User: An arginine in a loop stands out at this site on the Obg domain of the Cytophaga hutchinsonii GTPase Obg, beside strands rich in isoleucine. How do mutations affect a nanobody aimed there?

Target: SNFIDYVKVCCRSGKGGAGAVHFRKEKHTPLGGPDGGNGGRGGHIILRGNVQLWTLLHLKYTKHIMAEDGERGGTNRASGAQGKDQIVEVPLGTIARDPETGEKIAEITEDGQEIILIPAGRGGLGNEQFKTSTNQAPHYAQPGEPGIEAWVILELKVL

Starting nanobody, numbered sequentially: QVQLVEYGGGSVQAGGYLRLSCVASGSISSFVSMGWYRQAPGKERELVASIYERGFKVYADSVKGRFTISRDNAKNTVYLQMNSLKPEDTAVYYCAASLDYYYPDQYWGQGTQVTVSS

Folding the sequences together gives this model.
């Protein structure tokens, strides 16, 4: 009962933060140039091999593994904070599978090996990034990309 | 130098379908993701769909159930099957590709026009 070789978990990577729409305050114009910063990327779901783990017991009661969303871009070209990655440590020999197809998604074979299991959404570009010679004051920014939610089987390789 | 070339744009009646393809060329051997963005006049460029190297797919809410993204890794080609087209799908569609998961920078195609008439 202390040896767990199979778990099914729902993983959700973080959404990217939206880019900002903002303009610099200037003395002699009501609207300065664009300075909206980019949103931060969301957090990834990352598998990491750990030679000191022998079982998936630490995940026995885990149903959901969620990484943080990235933050919205700021003023003065400030980037939004990156969402925190969620590191899931597993024994060497762990295989991740798609529960619907049975296909192998990833395999951990070495101590300290990291694999992005579920990638995060990208941060969106701020309005400063859309400035062109013909559009000196863009009033739009790019939204962040959504994260991904997927069920994953983690299982220990028997051989 | 990486180049992306879009094919399959055109005009179609509402309710119709189109299939876009994007072929990558140059010396690049793989991307971590490829996808489609679109931009209508006066609007921001928005994500339509992305496909990741492990097969994960992401769709904008406005196209879920109507559009399908797929990827042929051997040909470095991404497809967008667009069914049940609506006039609001009218836009320039851009292919994009990324080499890593950490930087927002992407390679972009020149775009292909999709026009859906009512």
């Amino acid at each position: 009962s202390n040896f767990i070789d199979y778990v099914k978990v729902c993983c959700r990577s973080g959404k990217g933060g939206a880019g900002a729409v903002h303009f610099r305050k200037e003395k002699h114009t009501p609207l300065g140039g664009p300075d909206g910063g980019n949103g931060g990327r969301g957090g990834h779901i990352i598998l990491r091999g750990n030679v000191q783990l022998w079982t998936l017991l630490h995940l026995k009661y885990t149903k959901h593994i969620m990484a943080e969303d990235g933050e919205r871009g700021g003023t003065n070209r400030a980037s939004g904070a990156q969402g925190k990655d969620q590191i899931v440590e597993v024994p060497l020999g762990t295989i991740a599978r798609d529960p619907e197809t049975g296909e192998k998604i990833a395999e951990i074979t070495e101590d300290g090996q990291e694999i992005i299991l579920i990638p995060a959404g990208r941060g969106g570009l701020g309005n400063e990034q859309f400035k062109t010679s013909t559009n000196q004051a863009p009033h739009y920014a790019q939204p962040g990309e959504p994260g991904i939610e997927a069920w994953v089987i983690l299982e220990l390789k028997v051989l | 130098q990486v180049q992306l070339v879009e094919y399959g744009g055109g005009s179609v009646q509402a309710g119709g379908y189109l299939r876009l393809s994007c072929v990558a060329s140059g010396s690049i051997s793989s991307f971590v993701s490829m996808g489609w963005y679109r931009q209508a006049p006066g609007k921001e460029r928005e994500l339509v769909a992305s496909i990741y190297e492990r097969g994960f797919k992401v769709y904008a809410d406005s196209v879920k159930g109507r559009f399908t993204i797929s990827r042929d890794n051997a040909k470095n080609t991404v497809y967008l099957q667009m069914n049940s087209l609506k006039p609001e799908d009218t836009a320039v569609y851009y292919c994009a590709a990324s080499l890593d998961y950490y930087y927002p920078d992407q390679y972009w195609g020149q775009g292909t026009q999709v026009t859906v008439s009512s």

Advisor: All structures and binding outcomes here come from computation rather than measurement. Each candidate mutates the reference, the best nanobody so far. Initially, its CDR2 loop covers target Ile118, Pro119 and Ile148, while CDR3 reaches target Arg41, His44 and Arg122.

User: What about lysine in place of Tyr52, aspartate in place of Phe56, phenylalanine in place of Tyr101 and histidine in place of Tyr102?

Advisor: Predicted binding is greatly reduced, with no reliable pose. The original CDR2 rings at 52 and 56 cover target Pro119 and Ile148, a nonpolar surface that probably suits charges poorly.

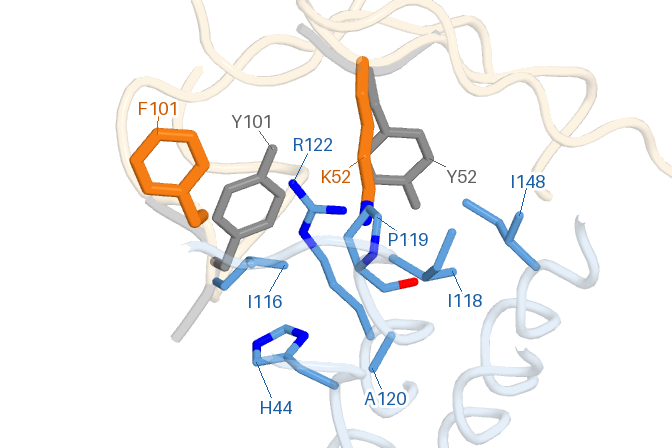
Phe101 and Lys52 with target His44, Pro119 and Ile148; close-ups show old side chains gray, new ones orange and the target blue. Here and below, any dashes link polar atoms that lie close in one sampled model; the text goes by what most predictions agree on, which may be fewer bonds.

User: And threonine in place of Asp100, with valine in place of Gln106, both in CDR3?

Advisor: Predicted binding is essentially unchanged, so the reference stays. Thr100 gives up a marginal contact with target Arg122, and Val106 only grazes that arginine, suggesting neither original side chain is essential.

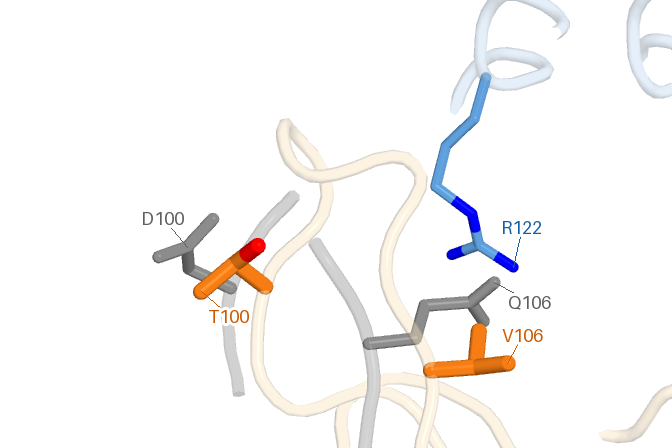
Val106 and Thr100 with target Arg122.

User: Suppose we put lysine in place of Tyr52 and Val58, tyrosine in place of Arg54 and glutamate in place of Tyr102?

Advisor: The modelled interface deteriorates sharply, leaving the pose uncertain. Arg54 originally hydrogen-bonds to the target backbone at Ile105 and Ile116, and Val58 rests on target Pro146 and Ile148. Any of these mutations could contribute.

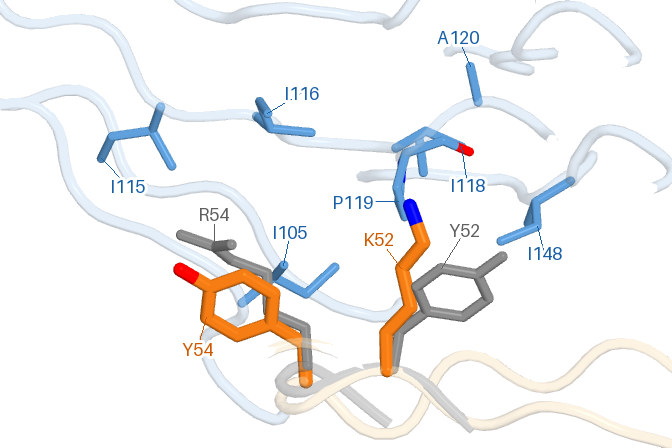
Tyr54 and Lys52 with target Ile105, Ile116 and Pro119.

User: How about arginine in place of Tyr52 and glutamine in place of Phe56?

Advisor: Predicted binding is much reduced, and no convincing pose emerges. Flexible polar chains presumably cannot replace flat rings against target Pro119 and Ile148.

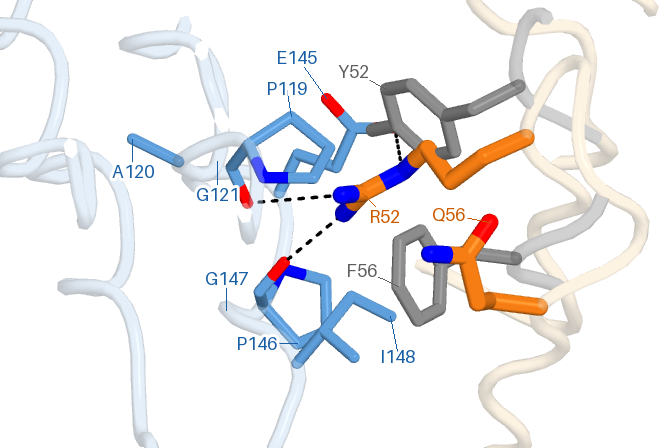
Arg52 and Gln56 with target Pro119 and Ile148.

User: Glutamate in place of Gln106, alone?

Advisor: Predicted binding is reduced. Gln106 lies against target Arg122, so a salt bridge might seem plausible, but the pose becomes unreliable and the contacts offer no explanation.

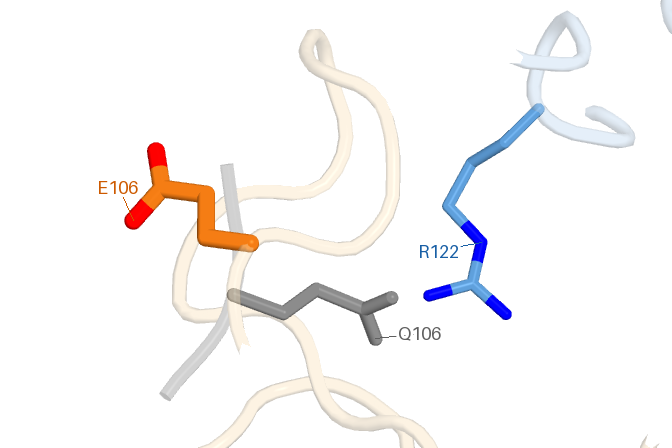
Glu106 with target Arg122.

User: What does asparagine in place of Tyr52 do?

Advisor: The modelled interface deteriorates greatly, with no dependable pose. This single mutation shows that position 52 matters: a short amide probably cannot cover target Pro119 and Ile148 as the ring does.

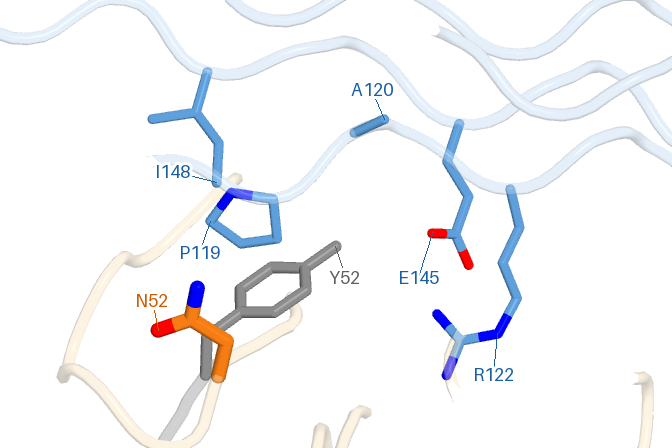
Asn52 with target Pro119 and Ile148.

User: And glutamate in place of Pro104, in CDR3?

Advisor: The modelled interface improves greatly, making this the reference. Pro104 only brushes target Arg122, and Glu104 has no stable contact. Elsewhere, binder Tyr37 and Glu44 gain packing on target Glu145 and Pro143 respectively, and Arg54 bonds to the target's Leu117 backbone. Removing proline may let the loop settle differently.

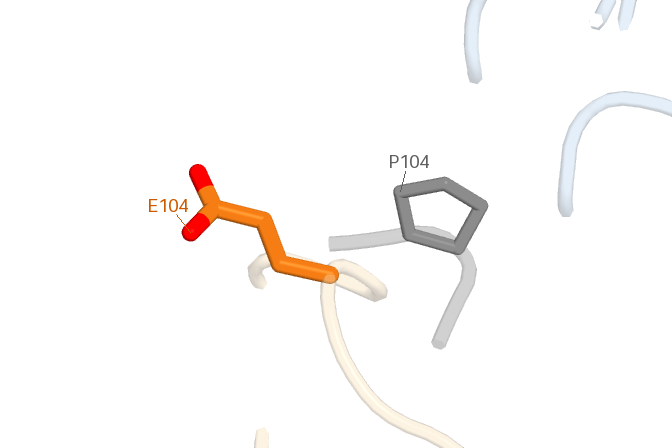
Glu104, with no target residue close enough to draw.

User: What about isoleucine in place of Tyr52, methionine in place of Val58, tryptophan in place of Tyr101 and glutamine in place of Tyr103?

Advisor: Predicted binding is heavily reduced, without a trustworthy pose. In the reference, Tyr101 and Tyr103 both lie against target His44, and Tyr103 bonds to the target's Ala120 backbone. Disturbing these along with the ring at 52 leaves the cause unresolved.

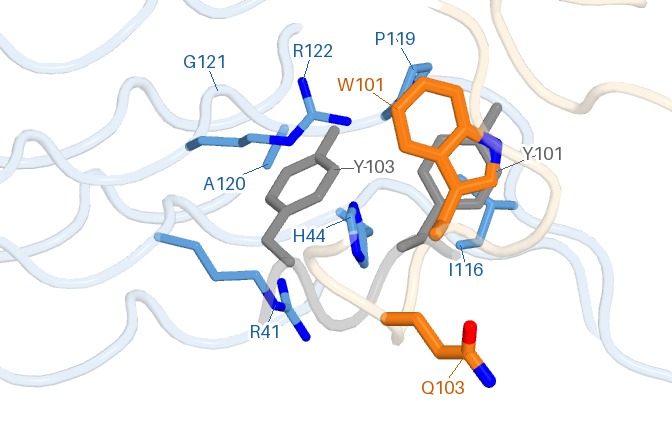
Trp101 and Gln103 with target Arg41, His44 and Arg122.

User: Consider valine in place of Ser50, asparagine in place of Tyr52, glutamine in place of Phe56 and phenylalanine in place of Tyr102.

Advisor: The modelled interface deteriorates markedly. Asn52 scarcely reaches target Pro119 and Ile148, and Gln56 keeps only Ile148. The framework loses packing on target Glu145 and gains it on Gln142, suggesting a shift as CDR2 loosens.

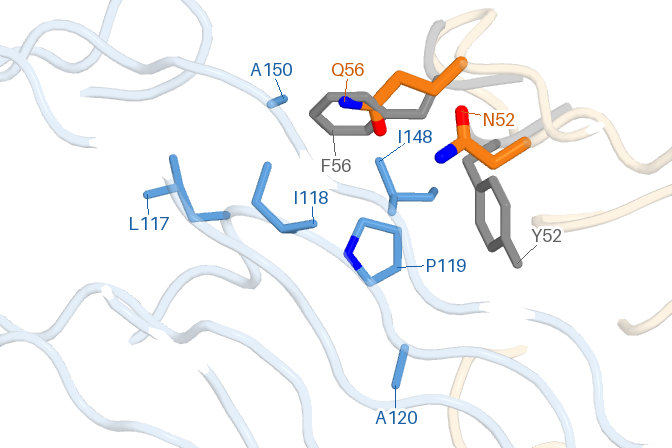
Gln56 and Asn52 with target Ile118, Pro119 and Ile148.

User: Tryptophan in place of Arg54, with glutamate in place of Gln106?

Advisor: Predicted binding is greatly reduced, and the pose is unresolved. Arg54's bonds to the target backbone at Ile116 and Leu117 are given up, but Glu106 is already unfavorable alone, so tryptophan's share is unclear.

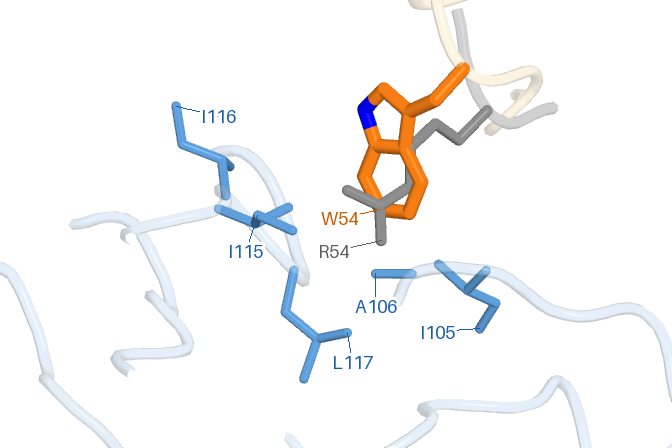
Trp54 with target Ile105, Ile116 and Leu117.

User: How about asparagine in place of Ser50, valine in place of Phe56, glutamine in place of Tyr103 and tryptophan in place of Asp105?

Advisor: The modelled interface deteriorates severely, with no credible pose. Valine may be too small to span target Ile118, Pro119 and Ile148, while the CDR3 mutations alter residues whose backbones bond to target Arg122.

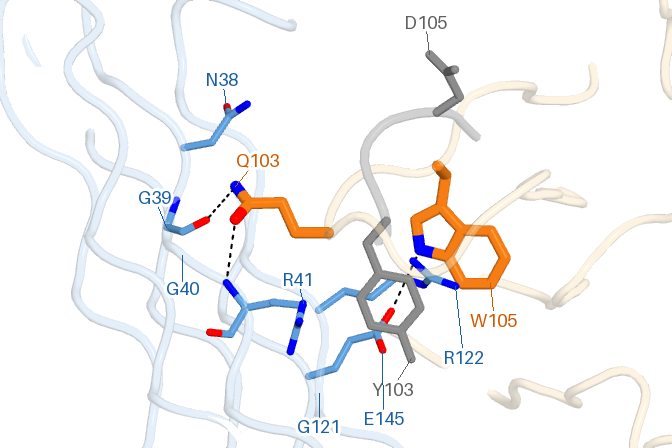
Gln103 and Trp105 with target Arg41 and Arg122.

User: And tyrosine in place of Val58?

Advisor: Predicted binding is reduced. Tyr58 keeps valine's contact with target Pro146 but loses Ile148, and binder Tyr37 loses packing on target Glu145. The ring is perhaps too bulky here.

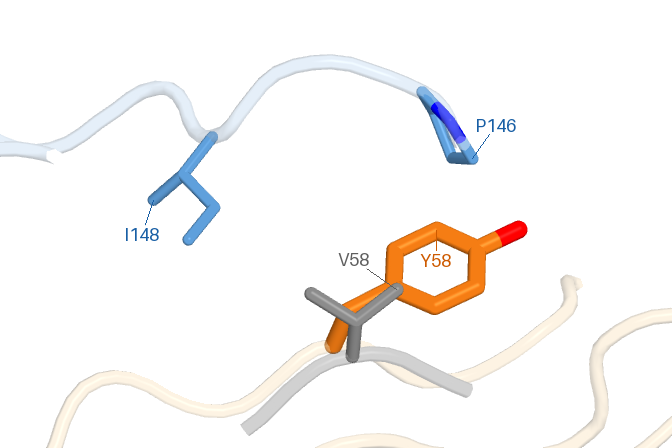
Tyr58 with target Pro146 and Ile148.

User: What follows from phenylalanine in place of Tyr52 and tryptophan in place of Tyr102?

Advisor: Predicted binding is about unchanged, and the reference stands. Phe52 still covers target Pro119 and Ile148, suggesting the ring matters more than the hydroxyl. Trp102, like tyrosine, just skims target Arg41.

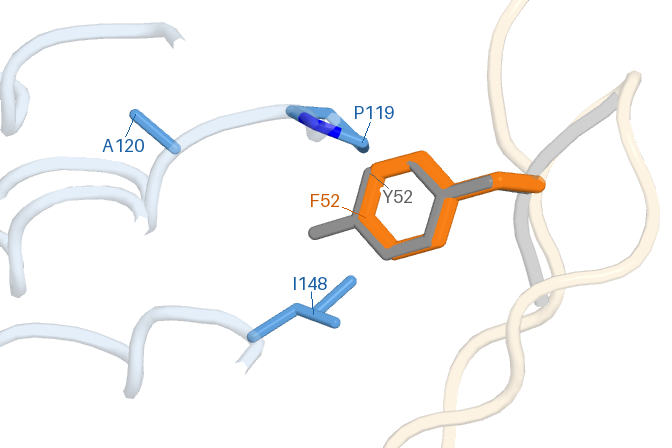
Phe52 with target Pro119 and Ile148.

User: Isoleucine in place of Arg54, and arginine in place of Ser98?

Advisor: The modelled interface deteriorates substantially. Ile54 trades backbone hydrogen bonds for packing on target Ile105. Where Ser98 bonds to target Arg122, Arg98 brings a like charge close. Repulsion is a plausible cause, though not an isolated one.

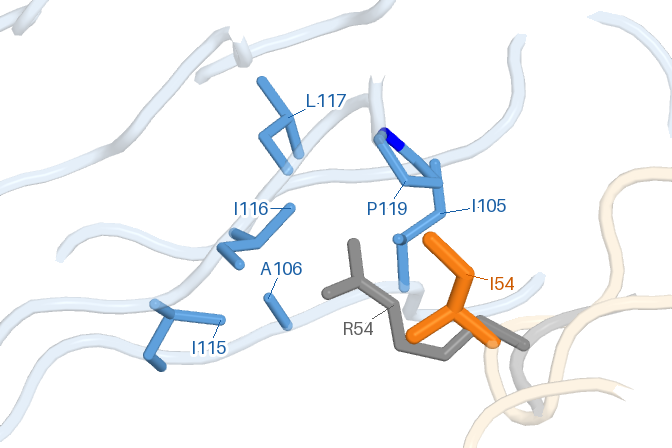
Ile54 with target Ile105, Ile116 and Leu117.

User: What about leucine in place of Arg54, tryptophan in place of Phe56, threonine in place of Lys57 and proline in place of Tyr103?

Advisor: Predicted binding is improved, and this candidate becomes the reference. Trp56 keeps phenylalanine's contacts, adds target Ile105 and Ala150, and hydrogen-bonds to the target's Leu117 backbone, as Arg54 did. Leu54 meets target Ile105, and Thr57 grazes target Ile148. Pro103 leaves target Arg41 and His44 for Gly123 and Leu125, while binder Ser33 and Asp100 gain bonds to target Arg122. Broader nonpolar coverage may help, but the credit cannot be divided.

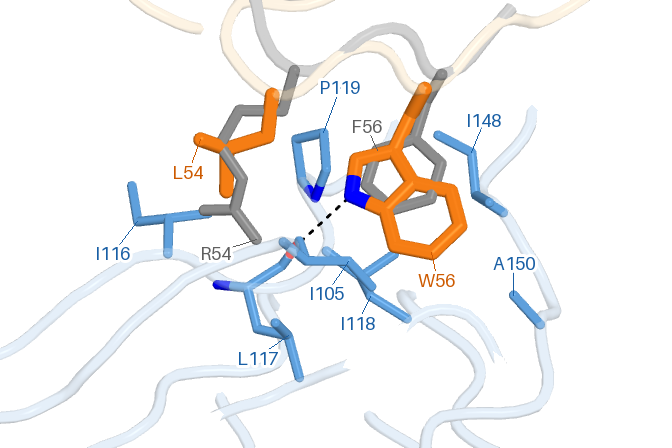
Trp56 and Leu54 with target Ile105, Leu117 and Ile148.

User: And glycine in place of Ser98, with leucine in place of Gln106?

Advisor: The modelled interface improves, so both mutations are kept. Gly98 surrenders serine's hydrogen bond to target Arg122, Leu106 lies against that arginine as glutamine did, and binder Tyr101 gains target Arg41. Extra room and nonpolar packing might suit Arg122, but neither mutation is tested alone.

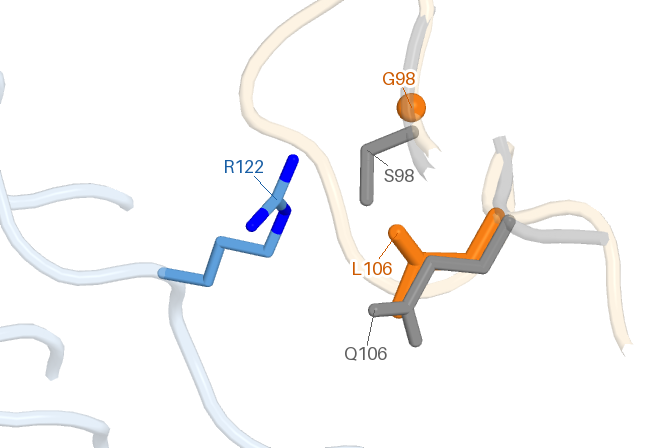
Leu106 and Gly98 with target Arg122.

User: Which design is best overall?

Advisor: This last candidate, with a confidently modelled interface and predicted binding far better than at the start. It carries Leu54, Trp56, Thr57, Gly98, Pro103, Glu104 and Leu106.

Final nanobody: QVQLVEYGGGSVQAGGYLRLSCVASGSISSFVSMGWYRQAPGKERELVASIYELGWTVYADSVKGRFTISRDNAKNTVYLQMNSLKPEDTAVYYCAAGLDYYPEDLYWGQGTQVTVSS

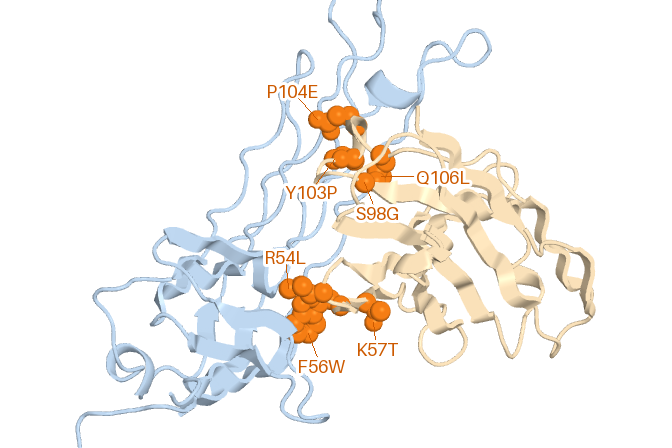
The final complex, with the target pale blue, the binder pale orange and mutated side chains as orange spheres.

User: What does this target want from a binder?

Advisor: The predictions favor nonpolar cover from CDR2 over target Ile105, Ile118, Pro119, Pro146 and Ile148: aromatic rings at binder positions 52 and 56, compact valine at 58, and leucine at 54 when accompanied by Trp56.

Around target Arg122, they favor hydrogen bonds from binder Ser33 and the Asp100 backbone, with Gly98 and Leu106 together. Binder Tyr37 bonds to target Glu145, and Tyr101 covers target His44 and Ile116. Glutamate at 104 gives the clearest single gain, and in the final model it bonds to target Asn38.

They disfavor asparagine at 52, tyrosine at 58 and glutamate at 106. On evidence from combined mutations only, they also argue against charge at 52, small or polar side chains at 56, and arginine at 98.